# Substitutions in a minibinder against a YecA family protein

The target was a YecA family protein, with this sequence: MTQNSQGTTARPKLDDKAFEAFIRARRPASPIWSMSGLDGYLTALIIGPKFIDPRKWIPELTGPDALNLPMETTEHRAVQTIVAEYNRISASLSETPKDHRPRFTRIDDQTFDIFDWDLCFLLGTGYAPRLWQPVLRGHAVTGDIIAPIRKLGEAKRKVTSQDAADVAEALVNIRTYFMPKRAKQKF

The starting binder had this sequence: DKEYEEYKKEMKKLLELFLKLLDIIYERMIKNAENEEDIKQIEEYIEKHKKEIYEDLKELDEE

Co-folded model of the target and the binder:
């Protein structure tokens, strides 16, 4: 049995399997459904042109009440998973960008499915579409990221480790592009 | 001027892409629906976000 079945005081964040089970069972339905989707969604929020208040986007993922529920609940633990992933991605991009890798879904030793990541990344850009537009319209810096969306009807979802590294480099470049705009925003 | 008209043209394409993204998200959400109430909530969620995009498109045409 997991630690949660005993009703103790403190609960750790949800692990990946438990988080995905929570998200897929959520009612009303969540727009994400996997850790890969979460990574894409959060990456857009982290590298984007302005800070988006977590009180605006966390309820979209976990349901409207999760931020108000007790620490022992699955909903609160799901929020802790989201915050932990946000912090991990942010630190990876700022402190060790050369090692950063998006969390695509592994198919086999050599290939990944980018679909969830890419879809949810683009969903995350929707919080500031006018500011994202120069990057998303097909700049040389961002062309690799937007290309899978343009090809959604072509079912080109599988990418290699090299493709993942190329996406990671593009994410670093996007973050650098937006950094001056983000620095002007006061907390 | 011509620079602003090009911006509007490209912004319209981006908003239309978001509409297509919402259709894809809808199909994924419906796949996990277990009953008619789930379907109803999914439809309301998707229609709310589509309405916001249509409003942005309308504002863009008026600019």
């Amino acid at each position: 049995m997991t630690q949660n079945s005993q009703g103790t005081t403190a609960r750790p964040k949800l692990d990946d399997k438990a988080f995905e089970a929570f998200i897929r069972a959520r009612r009303p339905a969540s727009p994400i459904w996997s850790m890969s989707g979460l990574d894409g969604y959060l990456t857009a929020l982290i590298i984007g042109p302005k800070f988006i208040d977590p009180r605006k986007w966390i309820p979209e993922l976990t349901g409207p009440d999760a931020l108000n529920l007790p620490m022992e609940t699955t909903e609160h633990r799901a929020v802790q998973t989201i915050v932990a992933e946000y912090n991990r991605i942010s630190a990876s991009l700022s402190e060790t960008p050369k090692d950063h890798r998006p969390r695509f879904t592994r198919i086999d030793d050599q290939t990944f499915d980018i679909f969830d990541w890419d879809l949810c990344f683009l969903l995350g850009t929707g919080y500031a579409p006018r500011l994202w537009q120069p990057v998303l319209r097909g700049h040389a810096v961002t062309g690799d990221i937007i290309a899978p969306i343009r090809k959604l009807g072509e079912a080109k979802r599988k990418v290699t480790s090299q493709d993942a590294a190329d996406v990671a480099e593009a994410l670093v470049n996007i973050r650098t592009y937006f950094m001056p705009k983000r620095a002007k925003q006061k907390f | 001027d011509k620079e602003y008209e090009e911006y509007k043209k490209e912004m319209k394409k981006l908003l239309e892409l978001f509409l297509k993204l919402l259709d894809i998200i809808y199909e994924r959400m419906i796949k996990n629906a277990e009953n008619e109430e789930d379907i109803k909530q999914i439809e309301e969620y998707i229609e709310k976000h589509k309405k916001e995009i249509y409003e942005d498109l309308k504002e863009l045409d008026e600019e």

All structures and binding changes described here were computed predictions, not measurements.

Mutant 1. Met11Leu + Arg28Glu altered the binder's first helix. Met11 had rested against target Pro129, Arg130 and Gln133, while Arg28 had touched target Trp33 and Phe115 and formed a salt bridge with Asp116. The mutant was predicted to be a far worse binder than the starting design, which remained the running best. It could not be placed reliably on the target. A glutamate near target Asp116 may have turned attraction into repulsion, although Leu11 could also have contributed.

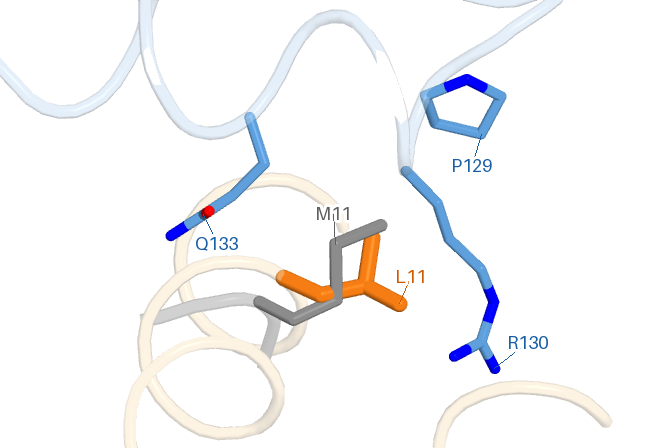
Met11Leu overlaid on the earlier pose beside target Pro129, Arg130 and Gln133, with the old side chain gray, the new one orange and target residues blue. The close-ups each come from a single predicted structure, whose polar contacts are dashed; the text follows the consensus of the predictions, so the two can differ.

Mutant 2. Tyr7Phe + Arg28Val + Asp56Glu changed both helices. Tyr7 had lain against target Gln133, Arg28 had met target Trp33, Phe115 and Asp116, and Asp56 had grazed target Arg130. The predicted effect on binding was strongly destabilizing. No dependable complex emerged. Valine's short, branched side chain may have fallen short of the aromatic rings, but its effect was not isolated.

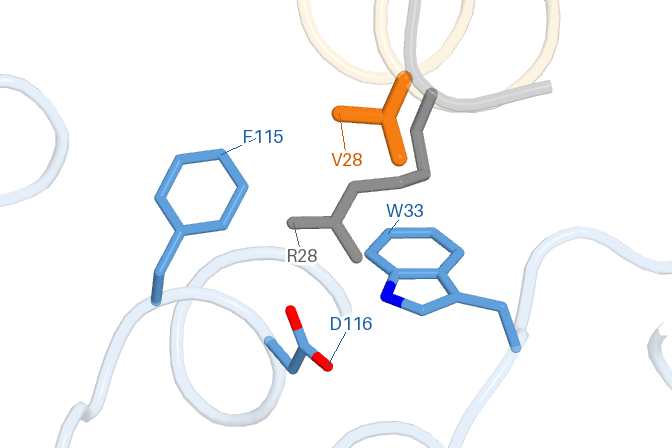
Arg28Val with target Trp33, Phe115 and Asp116.

Mutant 3. Ala33Asn changed a residue in the loop between the binder's helices that had made no consistent target contact. Predicted affinity was severely compromised. The binding position became uncertain, and the contacts did not explain why.

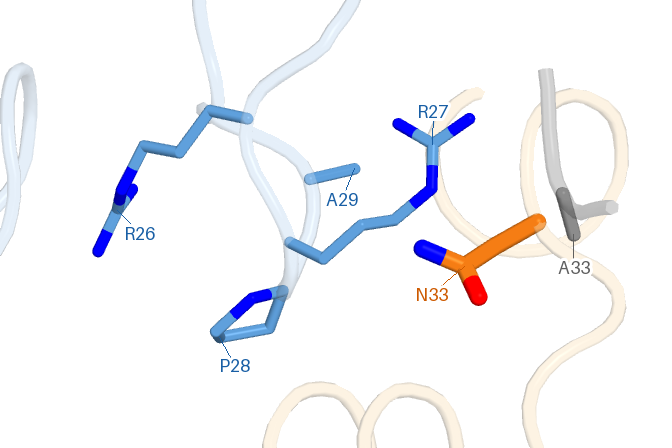
Ala33Asn with target Arg26, Arg27, Pro28 and Ala29.

Mutant 4. Asp38Glu + Gln41Met + Asp56Asn lay in the second helix. Asp38 had formed a salt bridge with target Arg27, Gln41 had touched target Pro28, and Asp56 had brushed target Arg130. This mutant was expected to bind far less well than the running best. It had no trustworthy placement. Glutamate preserved the charge at position 38, but its extra length might have disturbed the salt bridge, among other possible causes.

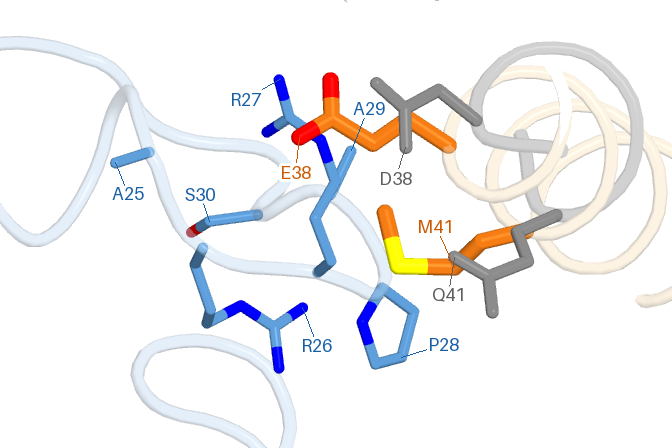
Gln41Met and Asp38Glu overlaid on the earlier pose, with target Arg27, Pro28 and Ala29.

Mutant 5. Phe18Gln replaced a first-helix ring that had lain over target Gly126 and Pro129. The substitution was predicted to destabilize binding. Gln18 only skimmed target Thr125 and Pro129. Binder Glu34 gained contact with target Arg27, but binder Tyr45 lost its hydrogen bond to target Glu60. Glycine leaves room for a flat ring to approach a helix closely, and flexible glutamine probably filled that space poorly.

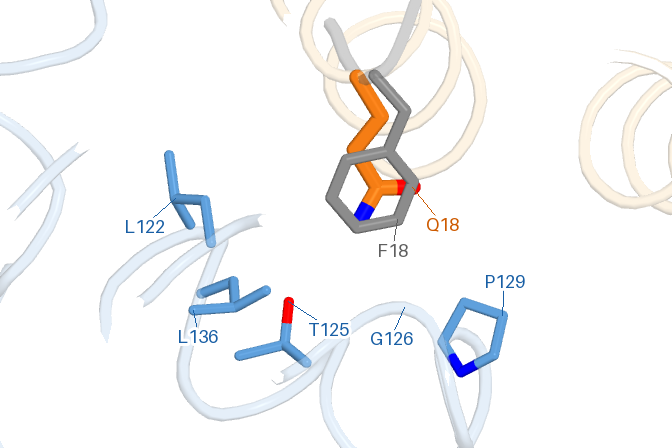
Phe18Gln with target Thr125, Gly126 and Pro129.

Mutant 6. Phe18His + Ile42Tyr + Tyr45Asn replaced the ring over target Gly126 and Pro129 and two second-helix residues. Ile42 had touched target Ala29, while Tyr45 had lain on target Pro31 and hydrogen-bonded to Glu60. Modelled affinity fell sharply. With no credible complex to inspect, the cause stayed open, although Asn45 was probably too short to do tyrosine's job.

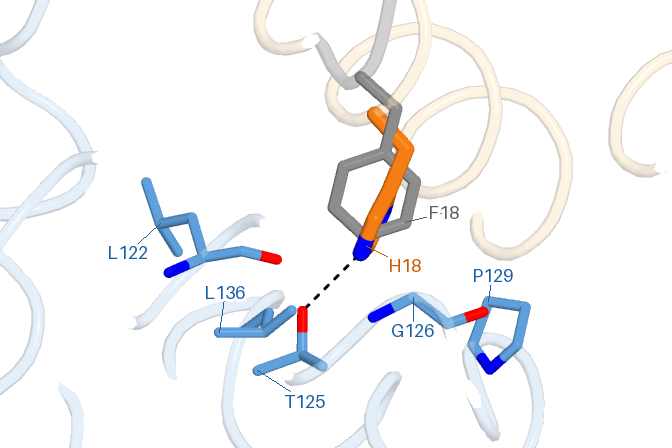
Phe18His with target Leu122, Thr125, Gly126 and Pro129.

Mutant 7. Arg28Ser + Tyr45Ile changed the residue facing target Trp33, Phe115 and Asp116 and the one facing target Pro31 and Glu60. The mutant was predicted to be a much poorer binder than the running best. Its position on the target was unresolved. Serine offers little surface and isoleucine has no side-chain hydrogen-bond donor, so either could have been responsible.

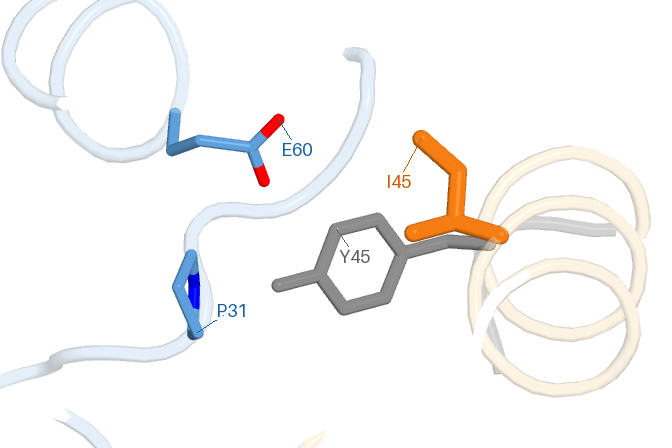
Tyr45Ile overlaid on the earlier pose, with target Pro31 and Glu60.

Mutant 8. Phe18His + Asn32Phe altered the middle and end of the first helix. Phe18 had covered target Gly126 and Pro129, and Asn32 had made a backbone hydrogen bond with target Arg27. The pair was predicted to stabilize binding and became the running best. His18 hydrogen-bonded to target Thr125 and the backbone of Leu122. Phe32 kept the bond to target Arg27 and settled against Arg24 and Trp33, with binder Ile25 also reaching that tryptophan. Histidine combines a flat ring with polar nitrogens, and phenylalanine adds a broad nonpolar face, so either or both may have helped.

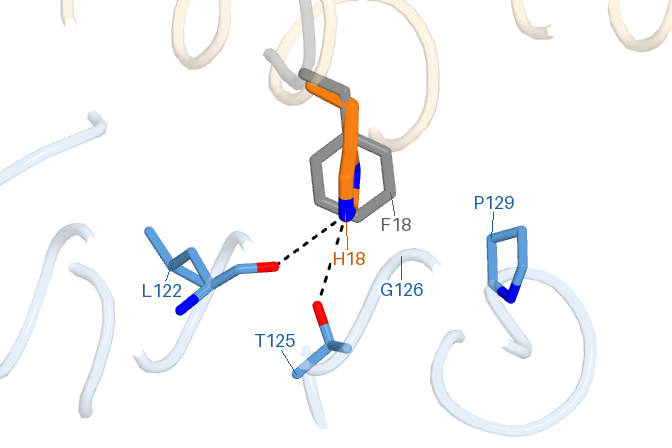
Phe18His with target Leu122, Thr125, Gly126 and Pro129.

Mutant 9. Lys20Arg + Leu21Phe + Gln41Leu came next. Lys20 had grazed target Leu152, Leu21 had nestled against target Leu119 and Leu122, and Gln41 had touched target Pro28. Predicted affinity was badly compromised. No reliable binding arrangement was found. A rigid ring at position 21 may have crowded the target's leucines, though it was never tested alone.

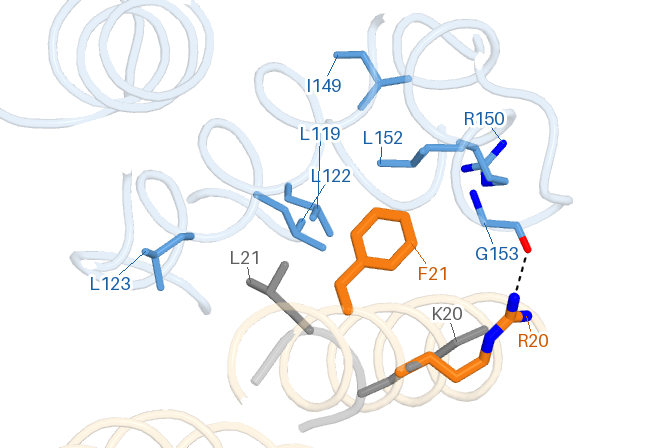
Leu21Phe and Lys20Arg with target Leu119, Leu122, Leu123 and Leu152.

Mutant 10. Arg28Val + Asp38Glu + Asp56Trp changed the binder's salt-bridge partners for target Asp116 and Arg27, along with an aspartate that had brushed target Pro129 and Arg130. The mutant was computed to bind far worse than the running best. Its placement was again uncertain. Val28 and Glu38 had each appeared in an earlier unfavorable combination, which cast suspicion on both without settling the cause.

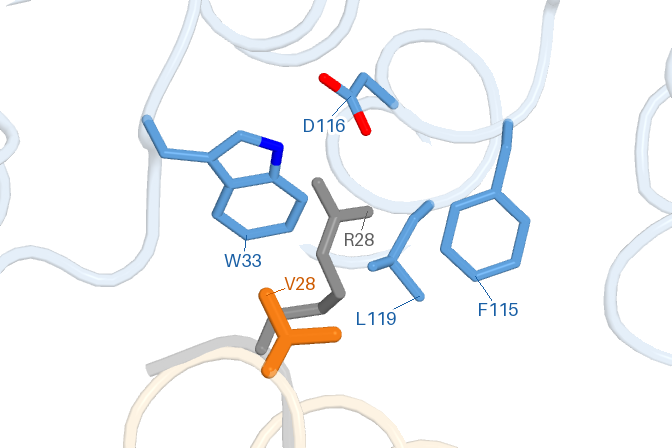
Arg28Val overlaid on the earlier pose, with target Trp33, Phe115 and Asp116.

Mutant 11. Arg28Gln removed the charge from the residue that had touched target Trp33 and Phe115 and paired with Asp116. The predicted effect was stabilizing, and this mutant became the running best. Gln28 kept both aromatic contacts without the salt bridge. Binder His18 lost its bond to the target Leu122 backbone, and binder Gln41 left target Pro28. These losses did not explain the gain, but the salt bridge was evidently dispensable here. A long, neutral side chain may have been easier to bury beside the rings than a charged one.

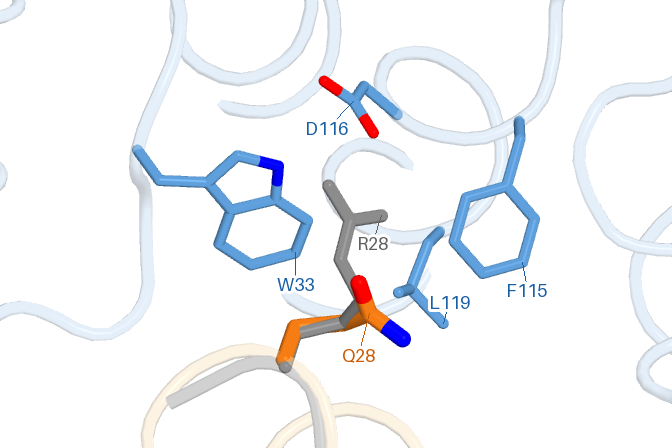
Arg28Gln with target Trp33, Phe115, Asp116 and Leu119.

Mutant 12. Leu14Ala + Glu59Tyr replaced a first-helix leucine lying against target Gln133 and Leu136 and a second-helix glutamate at the fringe of target Arg130. Modelled affinity dropped steeply. Ala14 scarcely reached target Gln133, and Tyr59 made no lasting contact. Binder Glu10 took up contact with target Gln133 as Tyr7 lost it, and binder Glu63 lost its salt bridge to target Arg130. Reduced nonpolar bulk at position 14 was a plausible cause, though Tyr59 might also have mattered.

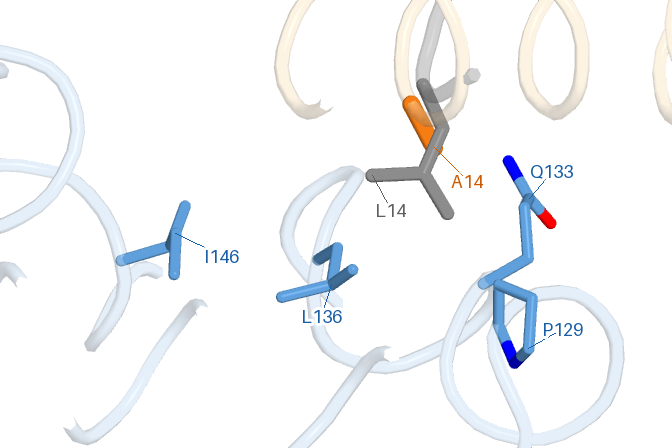
Leu14Ala with target Pro129, Gln133 and Leu136.

Mutant 13. Leu15Ala + Phe32Met changed two first-helix residues. Leu15 had touched target Pro129, while Phe32 had contacted target Arg24, Trp33 and Arg27. The mutant was predicted to be a far weaker binder than the running best. Met32 kept those partners, but Ala15 lost steady contact. Binder Met11 also left target Pro129, and the bond from binder Tyr45 to target Glu60 disappeared. Binder Glu34 gained a salt bridge to target Arg27, and binder Gln41 regained target Pro28. Uncovering Pro129 probably hurt, although methionine may also have been a poor substitute for the ring.

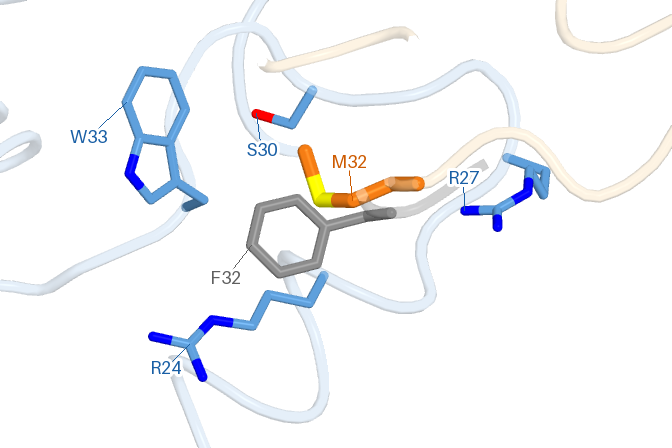
Phe32Met with target Arg24, Arg27, Ser30 and Trp33.

Mutant 14. Asp56Asn neutralized a second-helix residue that had only brushed target Arg130. It was predicted to be roughly neutral for binding and was not carried forward. Asn56 lightly touched target Pro129 and Arg130. The charge at this peripheral position seemed to matter little, which suggested that the other substitutions in mutant 4 had caused its decline.

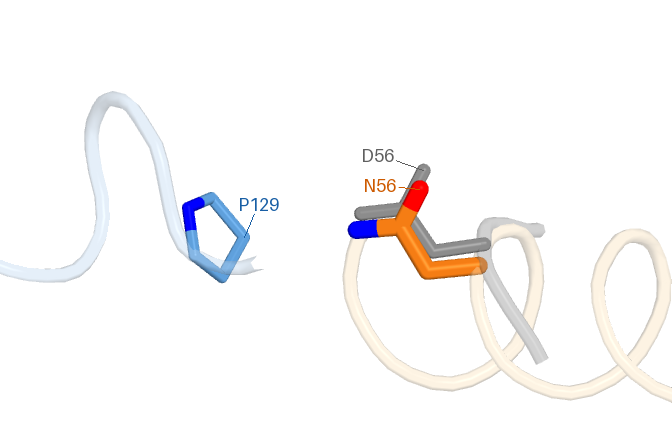
Asp56Asn with target Pro129.

Mutant 15. Leu14Val + Leu15Phe + Ile24Lys all lay in the first helix. Leu14 had touched target Gln133 and Leu136, Leu15 target Pro129, and Ile24 target Leu119. Predicted affinity improved, making this the running best. Each new residue kept those partners, and Val14 also reached target Arg137. Binder Glu10 formed a salt bridge with that arginine, while binder Lys13 came against it despite their like charges. Compact valine may have allowed a closer approach, phenylalanine suits a proline ring, and lysine's hydrocarbon stem can lie along a leucine. No single substitution could be credited.

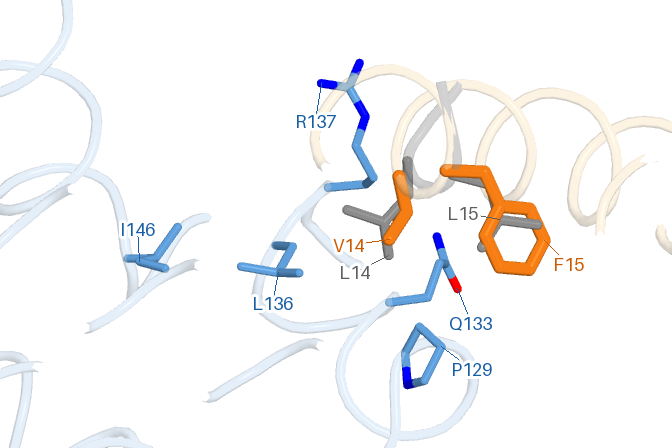
Leu14Val and Leu15Phe with target Pro129, Gln133, Leu136 and Arg137.

Mutant 16. Tyr7Phe + Ala33Leu + Tyr45His spanned both helices and the loop. Tyr7 had touched target Gln133, Ala33 had grazed target Arg27, and Tyr45 had engaged target Pro31 and Glu60. The mutant was expected to bind much worse than the running best. No convincing complex was obtained. The shorter His45 may have missed target Glu60. Alternatively, given mutant 3, the binder's loop may have had little tolerance for anything larger than alanine.

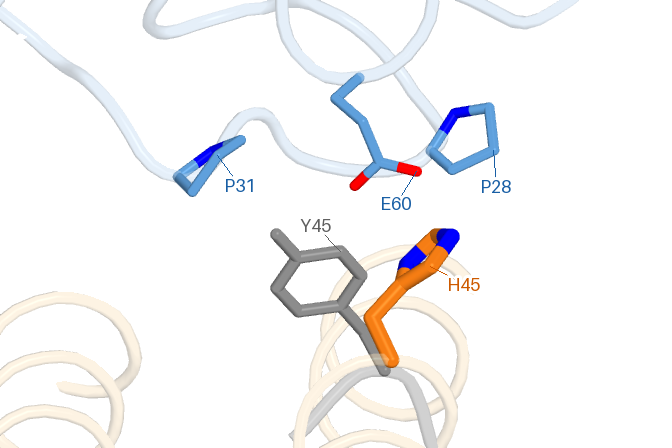
Tyr45His overlaid on the earlier pose, with target Pro28, Pro31 and Glu60.

Mutant 17. Met29Phe replaced a first-helix residue that had lain along target loop residues Ala29, Ser30 and Pro31. It was predicted to be strongly destabilizing for binding. Phe29 kept these contacts and added target Trp33, and binder Gln41 reached target Arg27. However, binder Ile25, Ile42 and Tyr45 lost their respective links to target Pro31, Ala29 and Glu60. The rigid ring probably displaced neighbors that flexible methionine had accommodated.

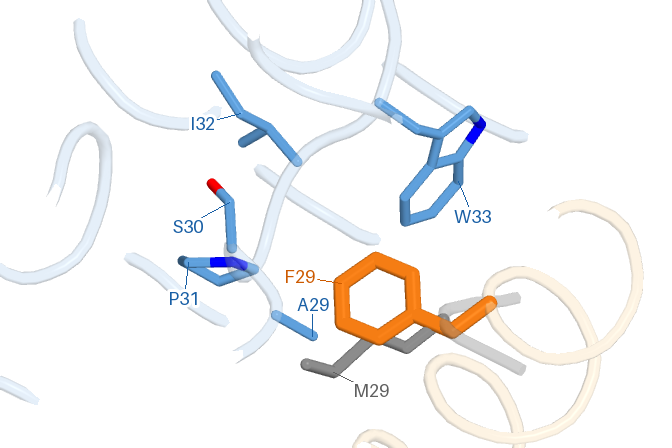
Met29Phe with target Ala29, Ser30, Pro31 and Trp33.

Mutant 18. Lys13Leu + Leu17Met changed the first-helix lysine beside target Arg137 and a leucine that had barely reached target Leu122. Predicted affinity was about conserved, and the running best stood. Leu13 still touched target Arg137, now without the like charge, and Met17 met target Leu122 more fully. Both apparent gains may have been minor, or offset by costs the contacts did not show.

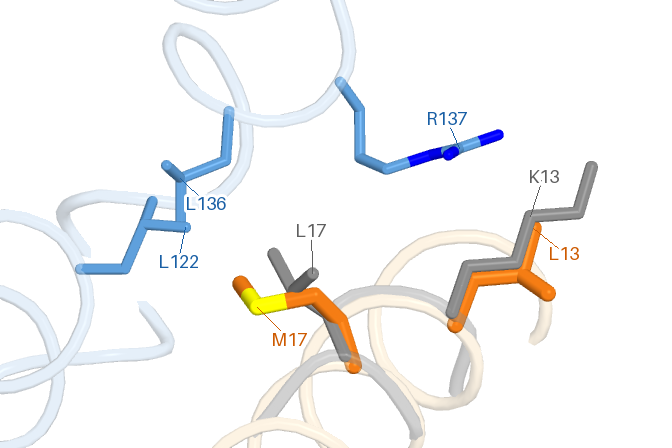
Lys13Leu + Leu17Met with target Leu122, Leu136 and Arg137.

The best design overall was mutant 15, predicted to bind far better than the start. It carried Leu14Val + Leu15Phe + Phe18His + Ile24Lys + Arg28Gln + Asn32Phe, giving this sequence: DKEYEEYKKEMKKVFELHLKLLDKIYEQMIKFAENEEDIKQIEEYIEKHKKEIYEDLKELDEE

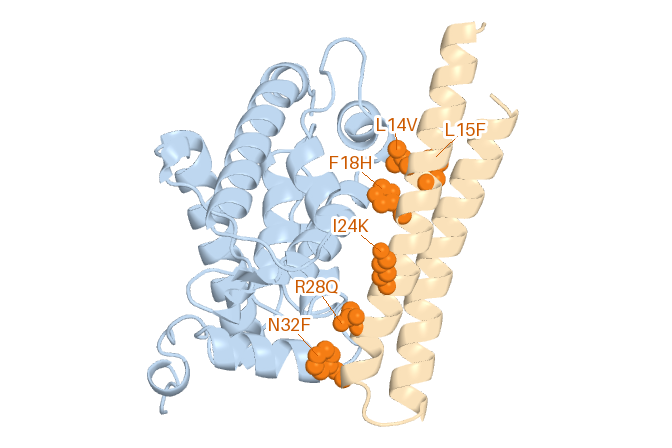
The whole final complex, with the target pale blue, the binder pale orange and side chains that differ from the start shown as orange spheres.

The predictions favored a first helix that covered two regions of the target. Along the helical surface from target Leu119 to Arg137, they favored nonpolar side chains at binder positions 11, 14, 15, 21 and 25, with a ring at 18, where histidine could bond to target Thr125. Around target Trp33 and the preceding loop, they favored neutral glutamine at binder position 28, flexible methionine at 29 and phenylalanine at 32. The best design also retained binder Ile42 against target Ala29, Tyr45 bonded to target Glu60, and acidic residues at 10, 38 and 63 facing target Arg137, Arg27 and Arg130, respectively.

The clearest substitutions to avoid, each predicted to weaken binding on its own, were Phe18Gln, Met29Phe and Ala33Asn. Evidence from combinations also argued, less firmly, against alanine at binder position 14 or 15, a ring at 21, a short or acidic residue at 28, and replacing Tyr45.